The target is an Armadillo repeat-containing domain-containing protein from Eumetazoa, possibly a single domain of it.

Target sequence: MSMGTDFQRHRIVQEDFSAGRCLVESLRRGPKNLQVLVNGASLIANLAMGEQDQMSLRDCLEAMCQVTSSHSKHKDVQTHVSRALANFAQFHQNSSILIKCLPDIIKVHLMSGNEVIRCHGLRTVIYLLGQQTSQTVDMLSRQGGNDVLTAIGKFPGVTDSVQAALLKIVSPLTPP

Starting binder sequence: PLSKKELEEIAGRSPHKERVSLALDLFLNGSPKIKKLALETLEEKAERTGDPAIIELAEELRKQ

The two are predicted to dock like this:
Amino acid sequence: MSMGTDFQRHRIVQEDFSAGRCLVESLRRGPKNLQVLVNGASLIANLAMGEQDQMSLRDCLEAMCQVTSSHSKHKDVQTHVSRALANFAQFHQNSSILIKCLPDIIKVHLMSGNEVIRCHGLRTVIYLLGQQTSQTVDMLSRQGGNDVLTAIGKFPGVTDSVQAALLKIVSPLTPP
Amino acid sequence: PLSKKELEEIAGRSPHKERVSLALDLFLNGSPKIKKLALETLEEKAERTGDPAIIELAEELRKQ
């Protein structure tokens, strides 16, 4: 899809969903303007809050997963990407895509020097601990540093089921 | 019963101190169900490893 007439047609019918698809297409071409990516990630993060269109937002979710690794050093981008992924993680239907992104979420968001990015990364992982418990526990036991695991356990409002999942990480303290 | 700082010192003597300290934090901050599960986890690891720090920690937590 070119940025010319076809993109203007999408803009003429203007919905937040259409703007999200235009961002996904721009990402596939490799955008050179980081402000476009920052603004697009912010829009996608807002769209991800609504339950009604999660299936229609699947391409946006996949794009945010790609941006997590491809723009890992750009804190303004990752602030909105981390918020988008956390908002997507509220909805169980997204968990299979998010679990594939989890290594990047741990590396880029949970280990970020930025407190806001870390907070959103923690939201994502806590949702995944409730949705894909075994896979999330396995990944955290391999890649999670002790600071990350402590932050999960102390996160406000964390449930007993999340805390019990963390104890599964403790169980293999000393393999034979 | 020992203070939080004293319990953390016991946990710090374990060669597995990072994970033992996580279990201790979950015990101290958790609901009654989580406290029970955390203690059971530590007792199981104490039995499997023989780690004196984990054994001592579990004994002290049973007094809580």
């Amino acid at each position: 899809m070119s940025m010319g007439t076809d993109f203007q047609r999408h803009r003429i019918v203007q919905e937040d969903f259409s703007a999200g698809r235009c961002l996904v297409e721009s990402l596939r071409r490799g955008p050179k303007n980081l402000q476009v990516l920052v603004n697009g990630a912010s829009l996608i993060a807002n769209l991800a809050m609504g339950e009604q269109d999660q299936m229609s937002l699947r391409d946006c979710l996949e794009a945010m997963c790609q941006v997590t690794s491809s723009h890992s050093k750009h804190k303004d981008v990752q602030t909105h990407v981390s918020r988008a992924l956390a908002n997507f993680a509220q909805f169980h239907q997204n968990s299979s895509i998010l679990i594939k992104c989890l290594p990047d979420i741990i590396k880029v968001h949970l280990m970020s020097g930025n407190e806001v990015i870390r907070c959103h990364g923690l939201r994502t992982v806590i949702y995944l601990l409730g949705q894909q418990t075994s896979q999330t526990v396995d990944m955290l036991s391999r890649q999670g540093g002790n600071d990350v695991l402590t932050a999960i356990g102390k996160f406000p409002g964390v449930t007993d089921s999340v805390q019990a999942a963390l104890l599964k990480i403790v169980s293999p303290l000393t393999p034979p | 019963p020992l203070s939080k700082k004293e319990l953390e010192e016991i946990a710090g003597r374990s060669p597995h101190k990072e994970r033992v300290s996580l279990a201790l934090d979950l015990f101290l901050n958790g609901s009654p169900k989580i406290k029970k599960l955390a203690l059971e986890t530590l007792e199981e690891k104490a039995e499997r490893t023989g780690d004196p720090a984990i054994i001592e920690l579990a004994e002290e937590l049973r007094k809580q």

Every structure and outcome here is a computed prediction, not a laboratory measurement.

## Candidate 1

In the computational model, does the binder swap L37N tighten or loosen the complex?

Result: It loosens the modelled complex greatly. L37, on binder helix 3, rests against the target's A164 and L167, while the asparagine version cannot be placed reliably. A short polar side chain probably suits this nonpolar patch poorly. The starting design remains the parent, the design on which the next swap is made.

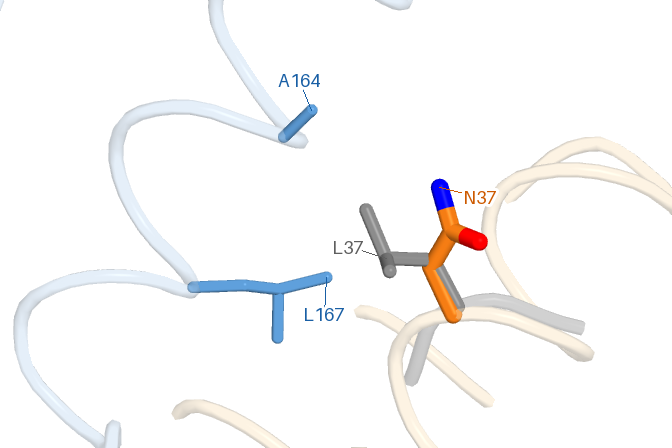
L37N beside target A164 and L167, with the old side chain gray, the new one orange and target residues blue. Dashes in these pictures mark polar contacts in a single prediction; the text goes by what most predictions agree on, which may be fewer bonds.

## Candidate 2

Suppose the budget covers only variants predicted to bind better. Does E47K qualify?

Result: It qualifies; predicted binding goes up. The swap reverses a charge on helix 3, but neither side chain keeps a steady hold on the target, so direct contacts do not explain the gain. E47K is carried forward.

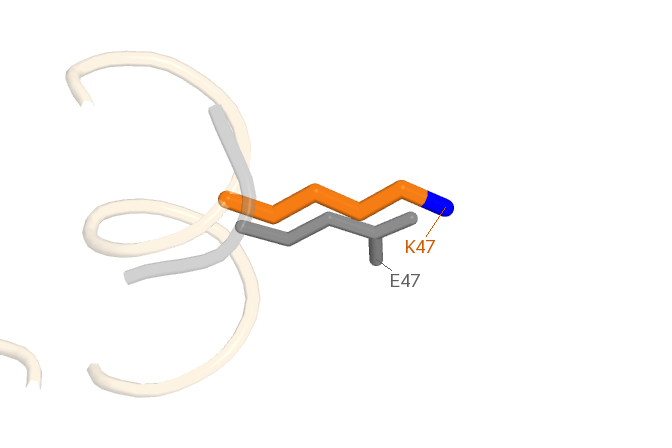
E47K, with no target residue near enough to be drawn.

## Candidate 3

Is A23V predicted to make this a better binder?

Result: Yes, it is. On helix 2, alanine touches target V170, whereas valine meets target L167. Binder H16 and R19 also gain contact with target L173, and binder L22 with target T150, while binder T41 and K45 let go of V170. The larger nonpolar side chain may settle the binder into a better fit. A23V joins the parent.

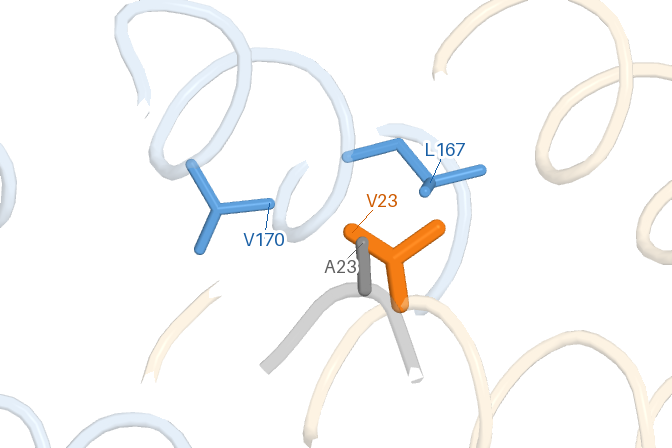
A23V with target L167 and V170.

## Candidate 4

Would you expect S31H with L37V to help the binder engage the target?

Result: No, the pair is predicted to hinder engagement severely. In the parent, loop residue S31 hydrogen-bonds to target D160, and L37 grazes target A164 and L167. The candidate has no dependable binding arrangement. Histidine may be too large to replace serine here, but either swap could be responsible. Both are dropped.

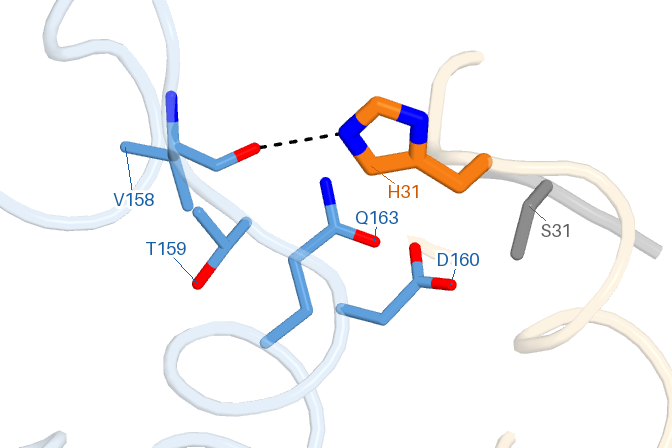
S31H with target V158, T159, D160 and Q163.

## Candidate 5

Do H16Q and R19F together tighten or loosen the modelled complex?

Result: They loosen it greatly in the model, and the parent stays. Loop residue H16 lies against target L173. R19, on helix 2, hydrogen-bonds to the target's N146 and I169 backbone and touches its V170, L173 and P175. Phenylalanine cannot make those side-chain bonds, which may explain why no clear complex emerges, though H16Q could contribute.

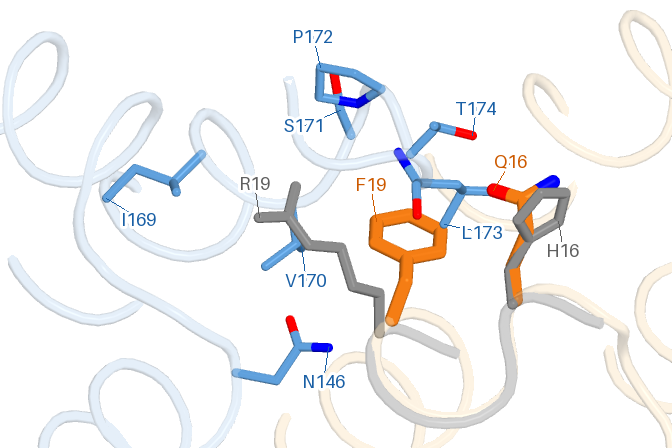
H16Q and R19F overlaid on the parent's pose, with target N146 and I169 through T174.

## Candidate 6

Only predicted improvements earn a place in the budget. Does D25A with A38V earn one?

Result: It doesn't; predicted binding falls sharply. On helix 2, D25A gives up a faint contact with target K154 and a potentially complementary charge. On helix 3, position 38 still meets target L167, though branched valine may crowd it. Binder V23 gains target V170. The two effects cannot be separated, and neither swap is kept.

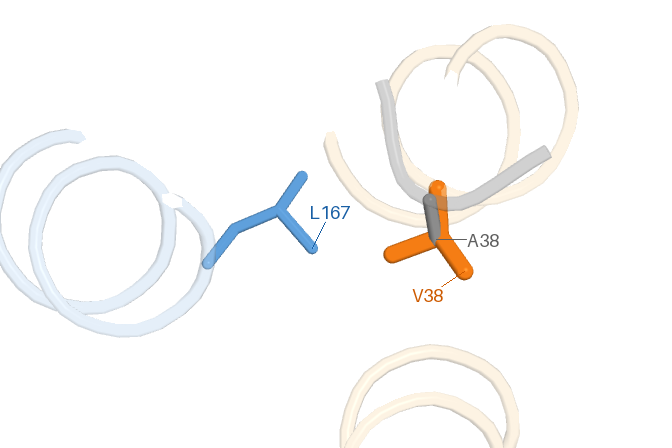
A38V with target L167.

## Candidate 7

Do V23A and L37K make a better binder in the prediction?

Result: No, a far worse one is predicted, so the parent stands. Position 23 returns from target L167 to V170, and binder T41 regains V170. Binder H16 loses target L173, L22 loses target T150, and K45 loses its hydrogen bond to the target's S171 backbone. K37 only brushes target A164 and L167, as leucine does. Since A23V helps alone, undoing it is the likelier cause.

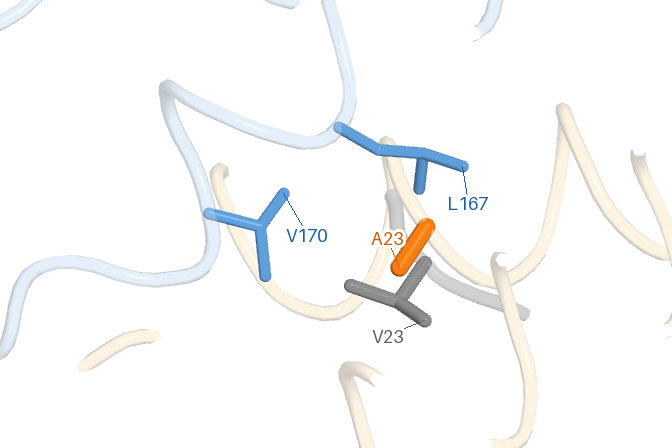
V23A with target L167 and V170.

## Candidate 8

Would you expect H16N with L26F to help engagement?

Result: No, predicted engagement suffers badly. L26, on helix 2, sits against target Q163, L166 and L167; phenylalanine keeps these and adds target G153. Binder V23 and L37 also gain packing, but binder positions 16, 19 and 45 all lose target L173, and K45 loses its bond to target S171. Those losses may outweigh the gains, though neither swap can be singled out. The parent is unchanged.

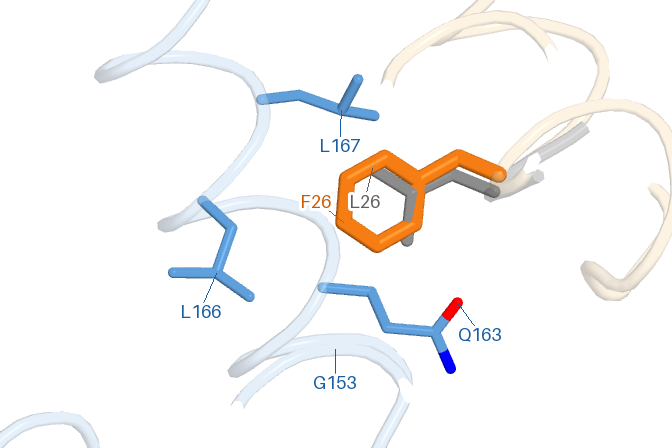
L26F with target G153, Q163, L166 and L167.

## Candidate 9

In the model, does E18L tighten or loosen the complex?

Result: The modelled complex is much looser, and the swap is dropped. E18, on helix 2, rests against target N146, and with leucine the binder finds no reliable placement. Glutamate's polarity or charge may suit the surroundings of this amide better than a hydrocarbon does.

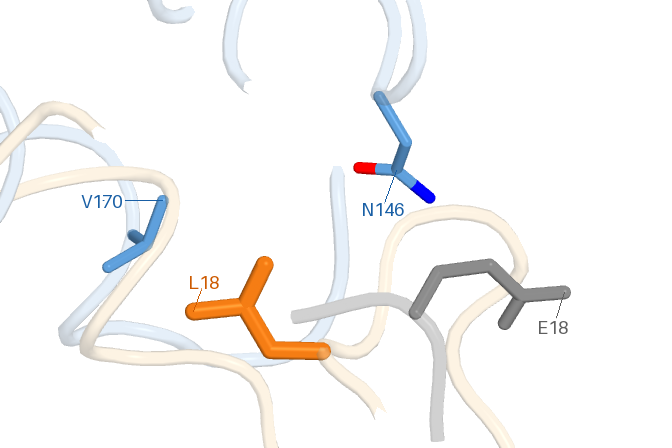
E18L overlaid on the parent's pose, with target N146 and V170.

## Candidate 10

With funds only for predicted gains, does V20Y with S31N qualify?

Result: It doesn't; computed binding drops steeply. N31 preserves the hydrogen bond to target D160. On helix 2, tyrosine loses V20's light touch on target L173, and binder H16 and K45 lose L173 too. The bulky ring may disturb that end of the interface, although S31N is not cleared. Neither swap goes forward.

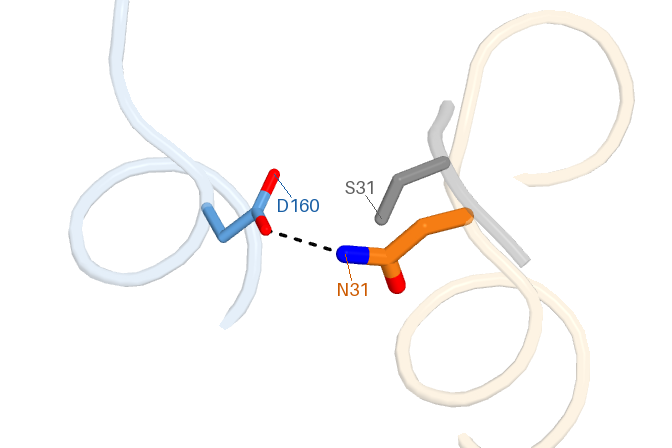
S31N with target D160.

## Candidate 11

Is K45V predicted to make a better binder?

Result: No, a worse one is predicted, and the parent stays. K45, on helix 3, lies against target S171 and L173 and hydrogen-bonds to the S171 backbone. Valine retains only L173, while binder V23 picks up target V170. Valine is probably too short to make up for the lost bond with wider packing.

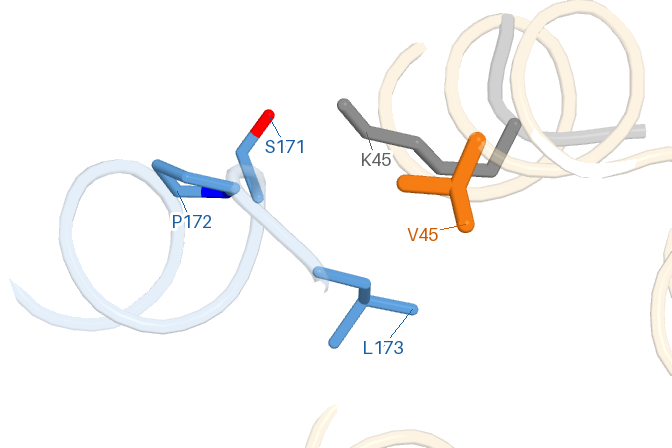
K45V with target S171, P172 and L173.

## Candidate 12

Would you expect L37K with K45M to help the binder engage?

Result: Yes, the pair is predicted to help. Methionine gives up the bond to target S171 but reaches both V170 and L173, and K37 sits more fully on target A164 than leucine does. Binder P15 gains target P176, T41 gains target L167, and E44 now hydrogen-bonds to target S171. A long, flexible nonpolar chain plausibly suits position 45, though neither swap is tested alone. Both enter the parent.

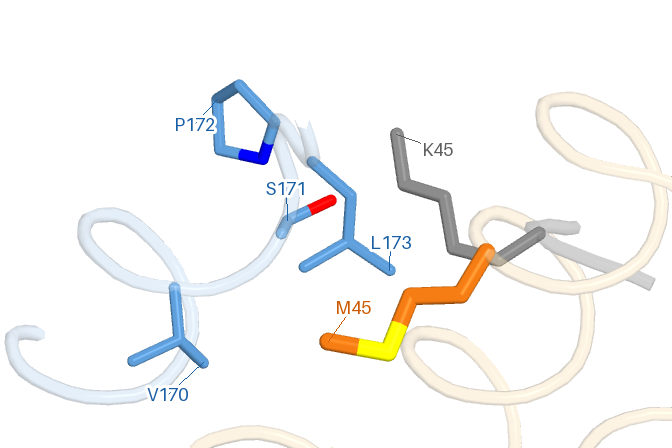
K45M with target V170, S171, P172 and L173.

## Candidate 13

Do K33E and A38E tighten or loosen the computed complex?

Result: They loosen the computed complex drastically, leaving no trustworthy arrangement. On the parent's helix 3, K33 skims target D160 and A38 sits against target L167. E33 may repel the aspartate, and E38 may force a charge against leucine. Either could explain the loss, and both are discarded.

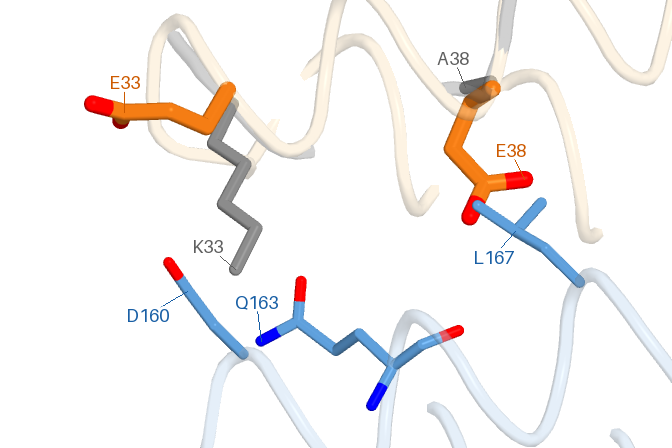
K33E and A38E overlaid on the parent's pose, with target D160, Q163 and L167.

## Candidate 14

Does D25E with L26S fit a budget reserved for predicted improvements?

Result: It doesn't; predicted binding goes down. E25 loses the marginal contact with target K154. S26 hydrogen-bonds to target Q163 but abandons leucine's packing on Q163 and L167, and binder T41 loses L167 as well. The new bond seems a poor trade for nonpolar contact, though D25E may share the blame. The parent stands.

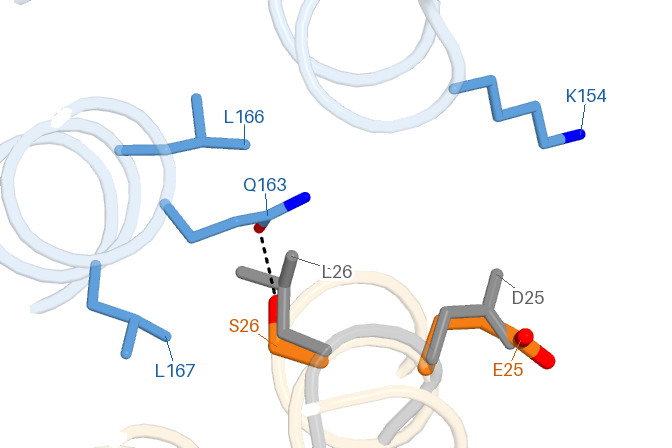
D25E and L26S with target K154, Q163, L166 and L167.

## Candidate 15

Does L22K make a better binder in the model?

Result: No, the modelled binder is much worse. L22, on helix 2, nestles against target L149 and T150. Lysine keeps both, reaches target N146 and V170, and hydrogen-bonds to N146 and T150, while binder L26 gains target L166. However, binder R19 loses its bond to N146, E44 its bond to target S171, and M45 its contact with V170. The charge may be costly to bury and may compete with R19. Leucine stays.

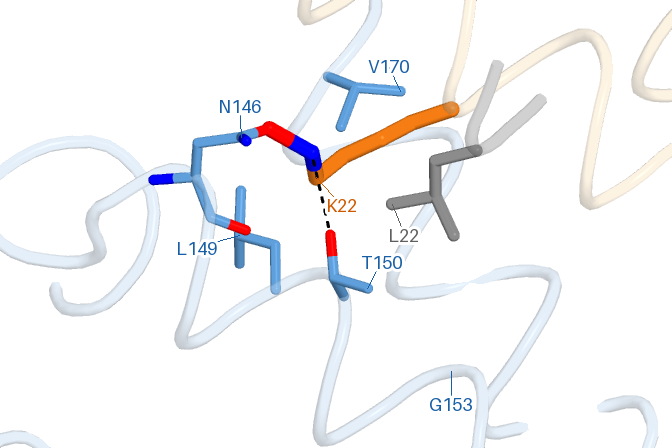
L22K with target N146, L149, T150, G153 and V170.

## Candidate 16

Would you expect K33R to help engagement?

Result: No, predicted engagement seems about the same. Both side chains are positive and only graze target D160, so the swap probably changes little at the interface. The parent keeps K33.

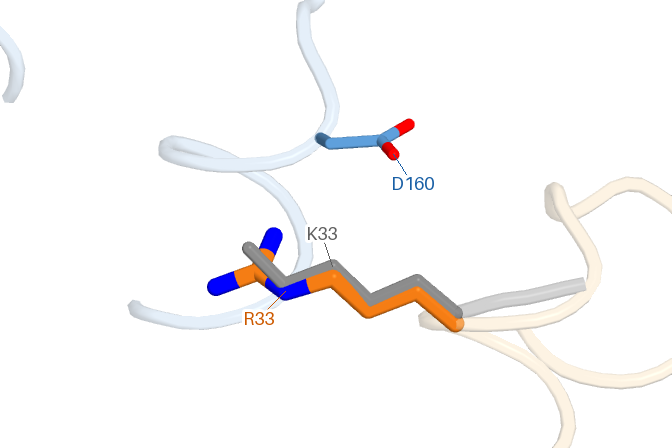
K33R with target D160.

## Candidate 17

Does K37F tighten or loosen the modelled complex?

Result: It loosens the modelled complex greatly, so lysine stays. K37 lies against target A164, while the phenylalanine version cannot be positioned with confidence. Since leucine and lysine are accommodated but asparagine and phenylalanine fare badly, this site may prefer a flexible aliphatic stretch to a short amide or a rigid ring.

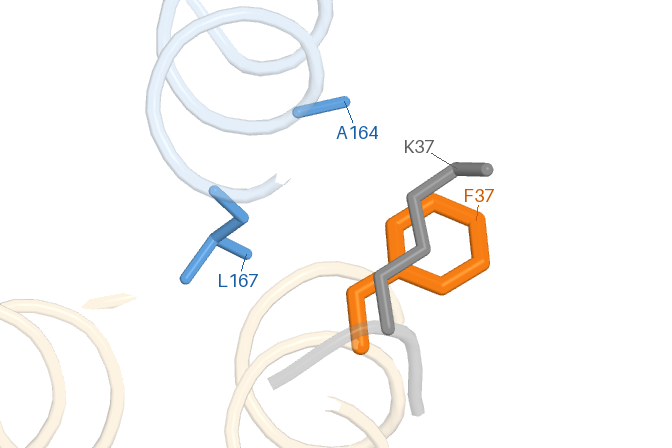
K37F with target A164 and L167.

## What this target wants

The best design is candidate 12, which carries A23V, L37K, K45M and E47K. It is predicted to bind far better than the start, with a confidently modelled interface.

Final binder sequence: PLSKKELEEIAGRSPHKERVSLVLDLFLNGSPKIKKKALETLEEMAKRTGDPAIIELAEELRKQ

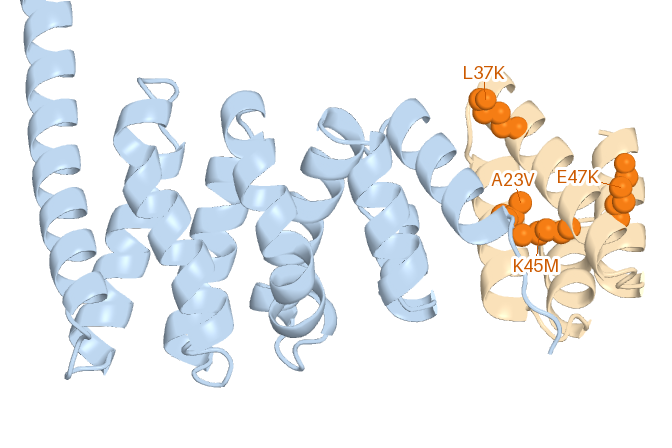
The final complex, with the target pale blue, the binder pale orange and side chains that differ from the start as orange spheres.

The predictions favor a largely nonpolar face on binder helices 2 and 3. L22 covers target L149 and T150, while V23, L26, a small A38 and T41 surround target L167. I34 and the flexible K37 meet target A164. A long side chain at 45, here methionine, reaches target V170 and L173, with binder H16, R19 and T49 also gathered around L173.

Around this face, they favor polar partners: binder E18 and R19 at target N146, R19 at the target's I169 backbone, S31 at target D160, and E44 and R48 at target S171. Lysine is preferred to glutamate at binder position 47 for reasons the contacts do not reveal, and position 33 accepts lysine or arginine.

In the binder, the predictions disfavor lysine at 22, leucine at 18, valine at 45, and asparagine or phenylalanine at 37. Less certainly, because the swaps come in pairs, they argue against enlarging A38 or V20 and against replacing H16, R19, D25, L26 or S31. A new contact or hydrogen bond is no assurance of better predicted binding when established ones are lost along the way.